Nanobody variants against a STAS domain-containing protein

The target was a STAS domain-containing protein from Cyanophyceae, and the binder was a nanobody of 120 residues. The binding effects described here are predictions computed from modelled structures; none was measured. Residues are numbered sequentially along each chain.

Target sequence: MSFAIRVIKPSSFLSVAATNLFLTEIKKAIASNAAIVLVDFERIPSMSSANFLTVVKALKLVRSSGCKLFLCSLSQQIRMLFELTGLDQVVTILSDADEFAAYVQMQRATVEVPRQPKVEIEATQVDALKLAS
Starting nanobody: QVQLVESGGGLVQAGGSLRLSCAASGSDLTFISMGWYRQAPGKQREVVATSLYNGQTLYADSVKGRFTISRDNDKNTVDLQMNNLKPEDTADYYCRAATSSYRRGGSAYWGQGTQVTVSS

The predicted pose of the binder on its target:
Amino acid sequence: MSFAIRVIKPSSFLSVAATNLFLTEIKKAIASNAAIVLVDFERIPSMSSANFLTVVKALKLVRSSGCKLFLCSLSQQIRMLFELTGLDQVVTILSDADEFAAYVQMQRATVEVPRQPKVEIEATQVDALKLAS
Amino acid sequence: QVQLVESGGGLVQAGGSLRLSCAASGSDLTFISMGWYRQAPGKQREVVATSLYNGQTLYADSVKGRFTISRDNDKNTVDLQMNNLKPEDTADYYCRAATSSYRRGGSAYWGQGTQVTVSS
């Protein structure tokens, strides 16, 4: 059995436009009847309180739709926002996208790769020191 | 600079039990996840169980109800209690520990593996 998976990887929450783009991608995932949504925060260093409230609203929409929700790659500041609100106890927070991929592989006999919505992607940089952090 | 050392593997008859242990040493041992993977000969490595920093656990369907993962953050260890073992559980078992990959600054570390053989 296969099911739809959506991966959303926001590039910024510094503007209203960037936050609205994230919310739009969330609504698209819900409208497409995604079974699983991953939000990958690898590029997001921090959030203001206002940004966080908008993200929480979006994540609540995903959960209320019946989608299974995963988060990964949270900075320490963002992780603390989830902890302070108790939301870390109601969503699943993984270390990275590879961990998510391993979990998905174990949940299905076949893997259907959904069309991944394009989210604004900054130029990738090589992190020669990633093992030290 | 993290090292993961697995122990507890061996030969056991079907229906038996084993307890695997993984000890992390080094610097910066704050992991988002610690868990176990396995690889049978000729097959891809697959996830078995994961313990997340908030206490949640995840299990592969094939081991749910038979295996129990436990984590001790003070000792930096993660154990896998394996009960009611079956021949299909035969594999090399690897410990994995990972920090957050925010800004690609996080790392995933792997142990050298410990062999589990379940005879019928």

In its modelled pose, the starting design laid all three CDRs and part of its framework on the target. Framework residues Y37, V47 and A60 sat on the target's helix around A102 and M106, with L58 of CDR2 beside them on Y103. The rest of CDR2 reached L94, I93 and the backbone of D88. In CDR1, I32 lay on R79 and S95, while S33 hydrogen-bonded to E99. In CDR3, R96 formed salt bridges with the target's D96 and E99, and the loop's far end ran past S73, L74 and E42.

Each variant below was built on the working design, meaning the best so far. The edits and old contacts come first, so the outcome can be guessed before reading on.

Variant 1. The edits were T50→L and L58→N in CDR2 and T99→Y in CDR3. T50 made only slight contact with the target's E99, L58 lay against Y103, and T99 grazed S95 and D96. Together, the edits probably impair binding, so the starting design remained the working design. L50 reached the target's M106 and N58 hydrogen-bonded to Y103, but the pose shifted and S101 and R103 lost hydrogen bonds to S73, S95 and E42. Those losses may have outweighed the gains.

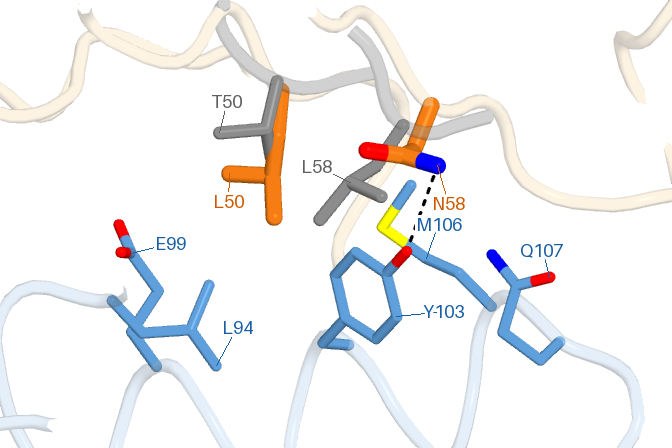
L58→N and T50→L near the target's L94, E99, Y103, M106 and Q107, with the old side chains gray, the new ones orange and the target's residues blue. Here and below, any dashes link polar atoms that lie close in one sampled model; only those that persist from model to model count as bonds in the text.

Variant 2. I32→V in CDR1 was paired with Y53→F in CDR2. I32 touched the target's R79 and S95; Y53 touched R79 and I93. The predicted effect was favorable for binding, and both edits were carried into the working design. V32 now met the target's L94 and S95, F53 added contact with E83, and N54 and Q56 gained hydrogen bonds around D88 and Q89. Losing the tyrosine's hydroxyl may have suited the greasy surface of I93.

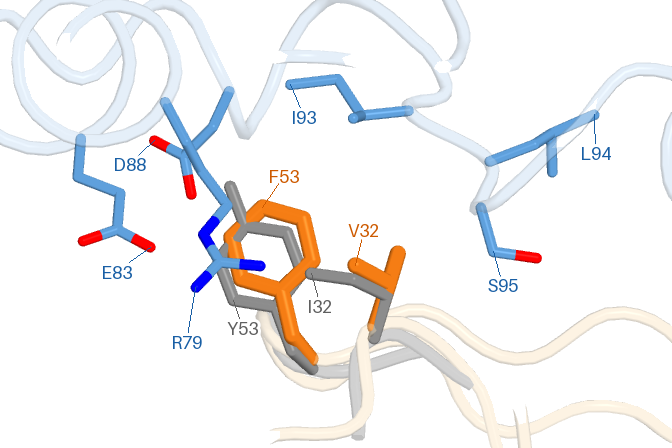
I32→V and Y53→F near the target's R79, E83, D88, I93, L94 and S95.

Variant 3. The edits were N54→H in CDR2 and A98→V and T99→E in CDR3. N54 hydrogen-bonded to the target's D88 and Q89, while A98 and T99 only brushed S95 and D96. Predicted binding strength seemed far lower than for the working design, which stayed unchanged. The model settled on no reliable pose, so the new contacts cannot be read. Losing the asparagine's amide beside D88 is one plausible cost.

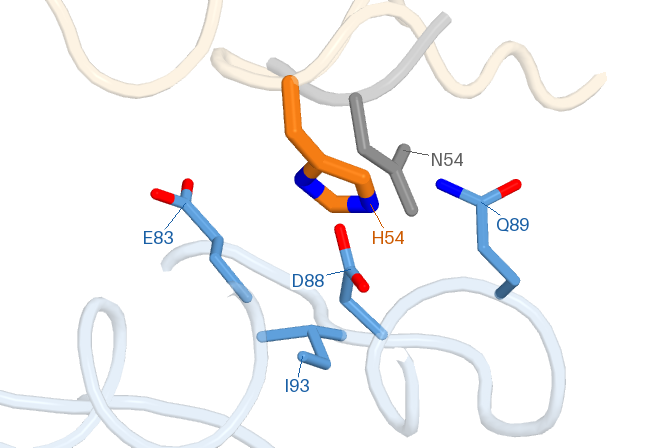
N54→H near the target's E83, D88, Q89 and I93.

Variant 4. T50→G in CDR2 came with Y102→D in CDR3. T50 grazed the target's E99, and Y102 covered E42, I44, P45 and S75. Regarding the target, this was predicted to be a worse binder than the working design, which was kept. G50 gained a backbone hydrogen bond to Y103, and D102 bonded to the backbone of Q76, but contact with E42, I44 and P45 was gone. The small, charged aspartate probably covered that surface less well than the tyrosine ring.

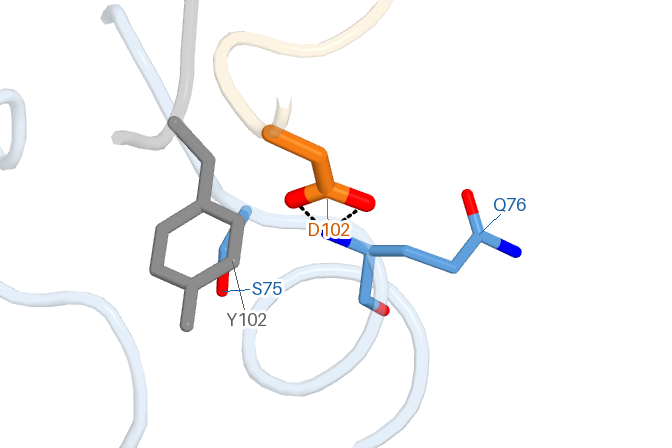
Y102→D near the target's S75 and Q76, with the old binder laid onto the new pose.

Variant 5. The edits were S33→H in CDR1 and A98→R and T99→Q in CDR3. S33 hydrogen-bonded to the target's E99; A98 and T99 made slight contact with S95 and D96. In combination they probably impair binding by a large margin, and the working design was unchanged. Again the modelled pose was too uncertain to interpret. All three replacements are bulkier, and crowding is a possible reason.

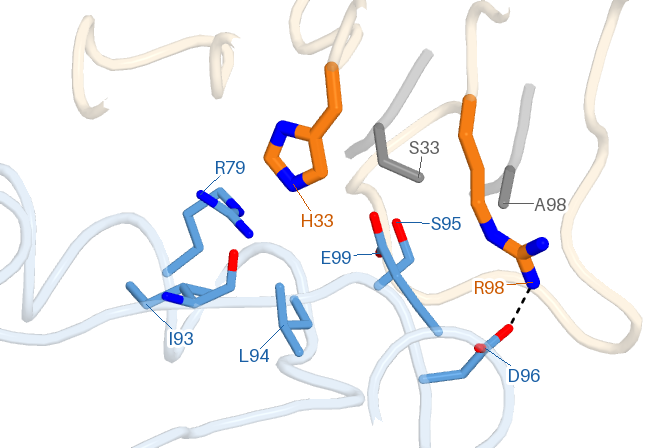
S33→H and A98→R near the target's R79, I93, L94, S95, D96 and E99.

Variant 6. Y59→A in CDR2 was joined by A98→N in CDR3. Y59 had slight contact with the target's M106, and A98 with S95 and D96. The predicted effect was strongly unfavorable for binding, and neither edit was kept. A59 touched nothing steadily, while N98 gained a hydrogen bond to S95. Elsewhere, V32 left L94, Y37 left A102 and N54 lost its side-chain bond to D88. These changes do not fully explain so large a drop.

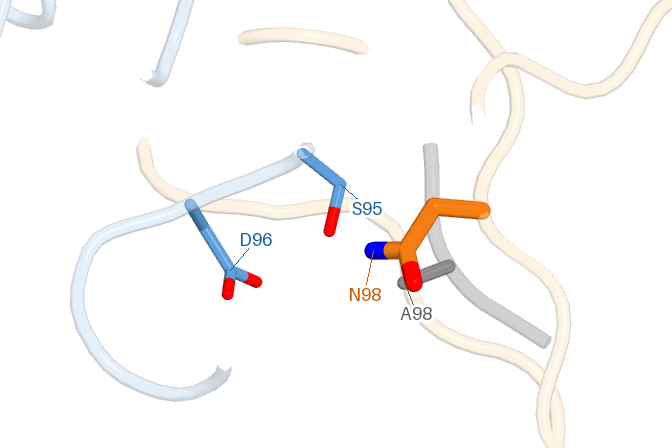
A98→N near the target's S95 and D96.

Variant 7. Three CDR2 edits were combined: F53→L, N54→L and Y59→F. F53 lay on the target's R79, E83 and I93, N54 hydrogen-bonded to D88 and Q89, and Y59 grazed M106. Predicted binding strength seemed far lower than for the working design, which stood. L53 kept only R79, L54 touched E83 and D88 without hydrogen bonds, and F59 still grazed M106. A greasy leucine is probably a poor partner for the charged D88.

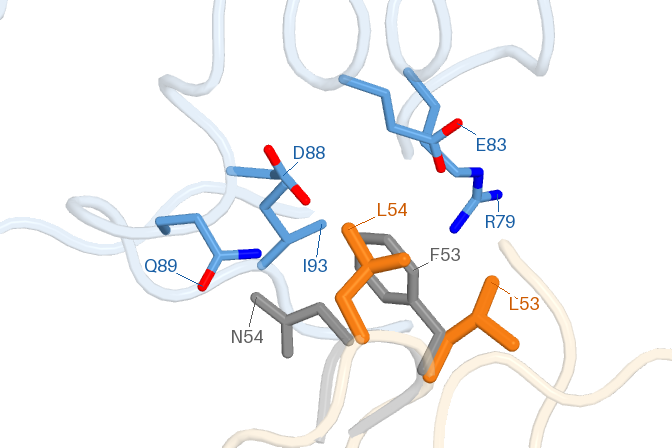
N54→L and F53→L near the target's R79, E83, D88, Q89 and I93.

Variant 8. All three edits fell in CDR3: S100→N, G105→A and G106→P. S100 hydrogen-bonded to the backbone of the target's L74; the two glycines had no steady contact. Regarding the target, the variant was predicted to be a better binder than the working design, and all three edits were carried forward. N100 kept the L74 bond, added one to R79 and touched Q76. A105 met E42 and S73, and P106 met S73 and S95. The pose shifted, costing N54 two hydrogen bonds, but the added side-chain surface in CDR3 may have more than repaid that.

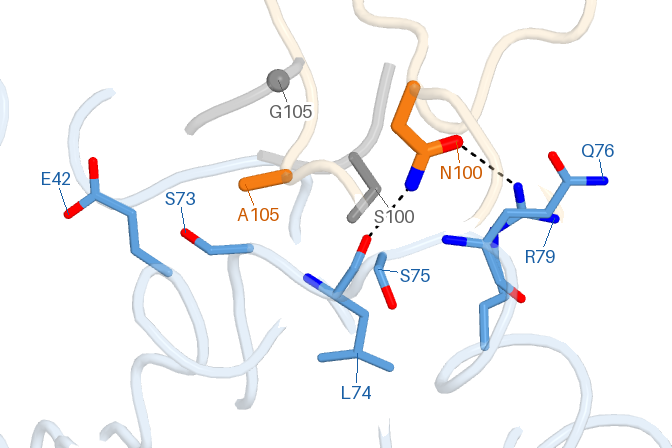
S100→N and G105→A near the target's E42, S73, L74, S75, Q76 and R79, with the old binder laid onto the new pose.

Variant 9. F53→Q in CDR2 was tried with Y102→D in CDR3. F53 now lay on the target's R79, E83, D88 and I93; Y102 paired through its backbone with Q76 and Q77 and covered Q77. The pair probably makes almost no difference to binding, and the working design was retained. Q53 hydrogen-bonded to R79, D102 held nothing steadily, and the shifted loop paired S101 with L74 instead of Q76. The new polar contacts may have roughly offset the lost ones.

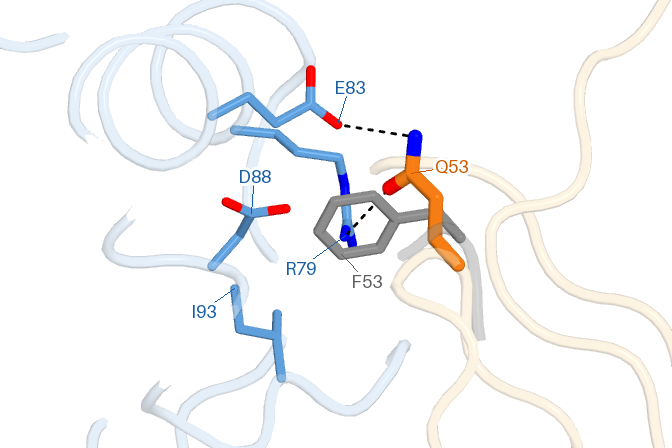
F53→Q near the target's R79, E83, D88 and I93.

Variant 10. The CDR3 edits were Y102→T, R103→L and A108→K. Y102 paired with the target's Q76 and Q77, R103 touched P45 and S46, and A108 grazed D96. The predicted effect was unfavorable for binding, so none was adopted. T102 kept the backbone pairing but lost its cover of Q77, L103 kept only P45, and N100 lost its bond to L74. K108 gained a salt bridge with D96, which apparently could not make up for the losses.

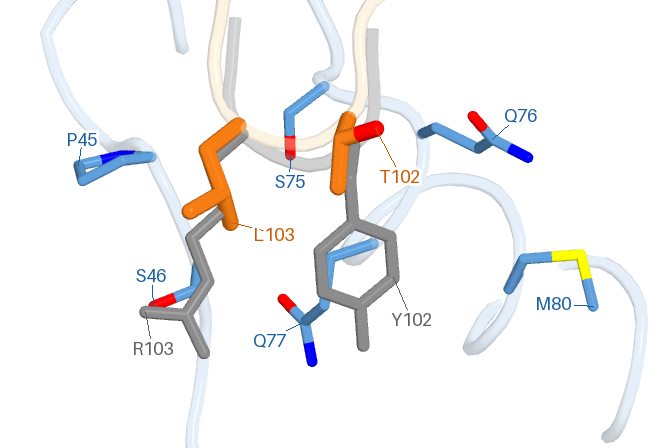
Y102→T and R103→L near the target's P45, S46, S75, Q76, Q77 and M80.

Variant 11. F53→Q in CDR2 was combined with R103→L in CDR3. F53 covered the target's R79, E83, D88 and I93; R103 touched P45 and S46. Predicted binding strength seemed about level with the working design, which was not replaced. Q53 hydrogen-bonded to R79 and lay against it, and L103 met P45 and Q77, while N100 lost its bond to R79. A polar contact had probably stood in for a greasy one.

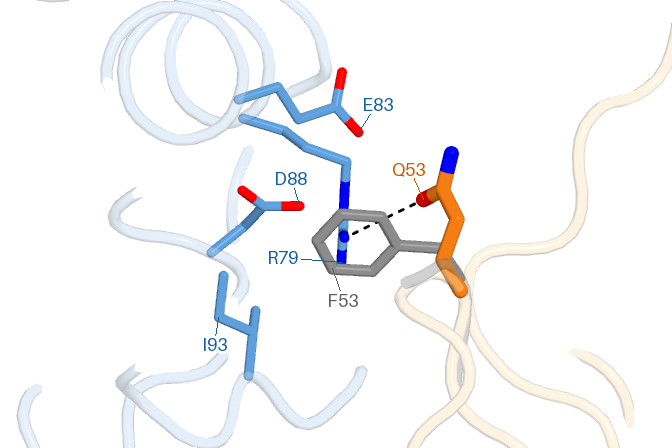
F53→Q near the target's R79, E83, D88 and I93.

Variant 12. The edits were V32→D in CDR1, F53→S in CDR2 and N100→T in CDR3. V32 touched the target's R79 and S95, F53 covered R79, E83, D88 and I93, and N100 held L74, Q76 and R79. Regarding the target, this was predicted to be a far worse binder than the working design, which remained. D32 formed a salt bridge with R79, S53 hydrogen-bonded to R79, and T100 kept only L74. The pose shifted and T50 lost its contacts with Y103. One new salt bridge probably could not repay so much lost contact.

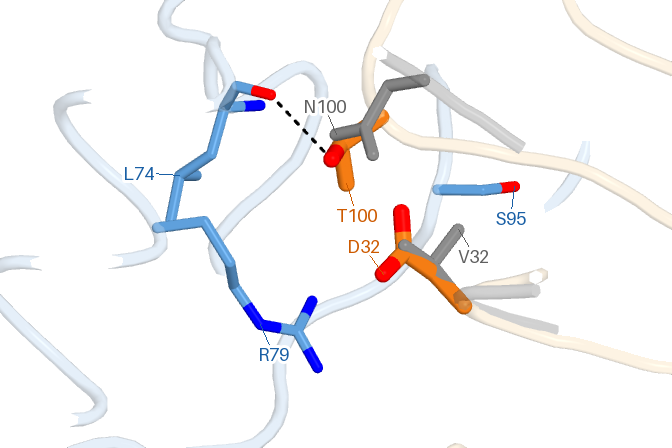
N100→T and V32→D near the target's L74, R79 and S95, with the old binder laid onto the new pose.

Variant 13. L52→M in CDR2 accompanied N100→T in CDR3. L52 lay on the target's L94, and N100 hydrogen-bonded to R79 and the backbone of L74 while touching Q76. Together they probably impair binding severely, and the working design was kept. M52 still met L94, but T100 only touched L74 and S75, and the shifted pose cost T50 its hydrogen bonds to Y103. Threonine lacks the amide that asparagine used here, a likely part of the loss.

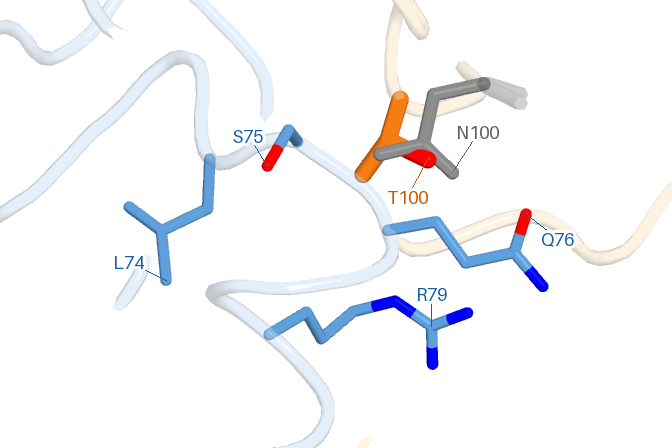
N100→T near the target's L74, S75, Q76 and R79.

Variant 14. The edits were V32→A in CDR1, F53→Q in CDR2 and R103→L in CDR3. V32 touched the target's R79 and S95, F53 covered R79, E83, D88 and I93, and R103 met P45 and S46. The predicted effect was favorable for binding, and all three edits entered the working design. A32 kept S95, S33 gained a hydrogen bond to S95, Q53 bonded to R79, and L103 met P45 and Q77, although N100 lost its bonds to L74 and R79. Variant 11 had the same edits except V32→A and was about level, so the gain points to alanine, whose smaller size may have helped S33 reach S95.

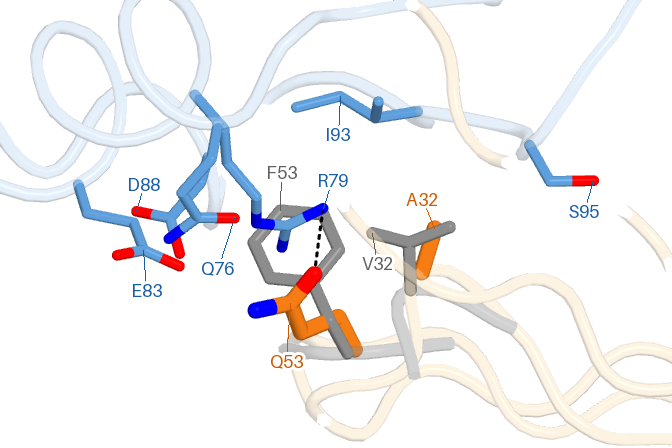
F53→Q and V32→A near the target's Q76, R79, E83, D88, I93 and S95.

Variant 15. The edits were Y59→F in CDR2 and L103→F and A105→I in CDR3. Y59 had no steady contact, L103 met the target's P45 and Q77, and A105 met E42 and S73. Predicted binding strength seemed lower than for the working design, which was unchanged. F59 grazed M106, but F103 and I105 held nothing steadily, and S101 and Y102 lost backbone bonds to Q76. The larger side chains may not have fitted, pushing the loop away.

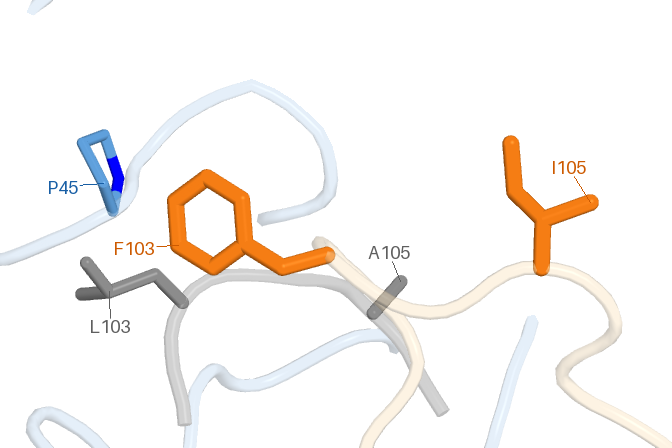
L103→F and A105→I near the target's P45, with the old binder laid onto the new pose.

Variant 16. Y59→H in CDR2 came with S101→E and Y102→S in CDR3. Y59 had no steady contact; S101 and Y102 paired through their backbones with the target's Q76, and Y102 also paired with Q77 and covered it. Regarding the target, the variant was predicted to be a far worse binder than the working design, which was kept. H59 grazed M106, E101 held nothing and S102 only grazed Q76, while A32, S33 and Q53 lost their contacts with S95 and R79. Losing the pairing along Q76 and Q77 probably weakened the whole loop.

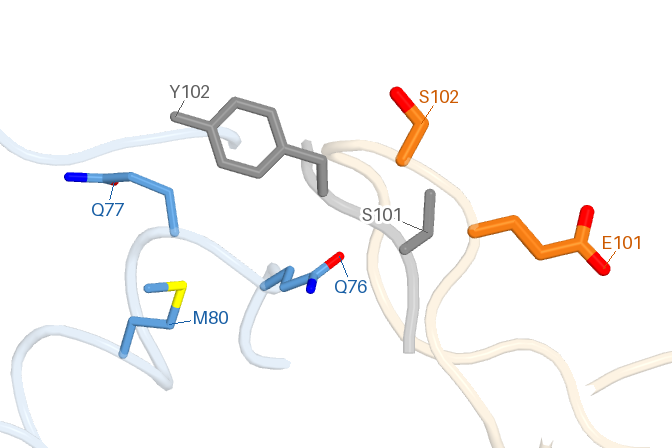
Y102→S and S101→E near the target's Q76, Q77 and M80.

The best design overall was variant 14, predicted to bind far better than the starting nanobody. It differed by I32→A, Y53→Q, S100→N, R103→L, G105→A and G106→P.

Final nanobody: QVQLVESGGGLVQAGGSLRLSCAASGSDLTFASMGWYRQAPGKQREVVATSLQNGQTLYADSVKGRFTISRDNDKNTVDLQMNNLKPEDTADYYCRAATNSYLRAPSAYWGQGTQVTVSS

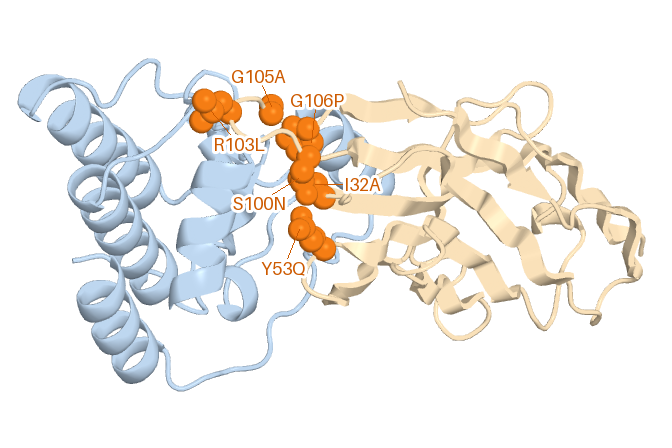
The whole final complex, with the target pale blue, the binder pale orange and the side chains that differ from the start shown as orange spheres.

What this target wants from a binder

The predictions favor a greasy framework and CDR2 edge, with Y37, V47, L58 and A60 against the target's A102, Y103 and M106, and L52 on L94. Position 54 should stay a hydrogen-bonding asparagine near D88; histidine and leucine both appeared in much weaker variants, though never alone. Position 53 accepted phenylalanine or glutamine beside R79, while leucine and serine appeared only in losing combinations. At position 32, small and uncharged looked best.

In CDR3, R96 suits the acidic pair D96 and E99. Asparagine at 100 looked better than threonine, and leucine at 103 worked against P45 and Q77. Alanine at 105 and proline at 106 arrived together in a winning variant, so their separate shares are unknown. Tyrosine at 102 is the safer choice, since threonine and serine came with losses and aspartate with one loss and one draw.

The predictions advise against bulk at 103 and 105, and against disturbing the backbone pairing with Q76 and Q77. Edits at 59, 98 and 99 never appeared in an improved variant, but always had company, so their own effects remain unsettled. Finally, a new salt bridge did not guarantee a gain: those made by D32 and K108 both came in weaker variants.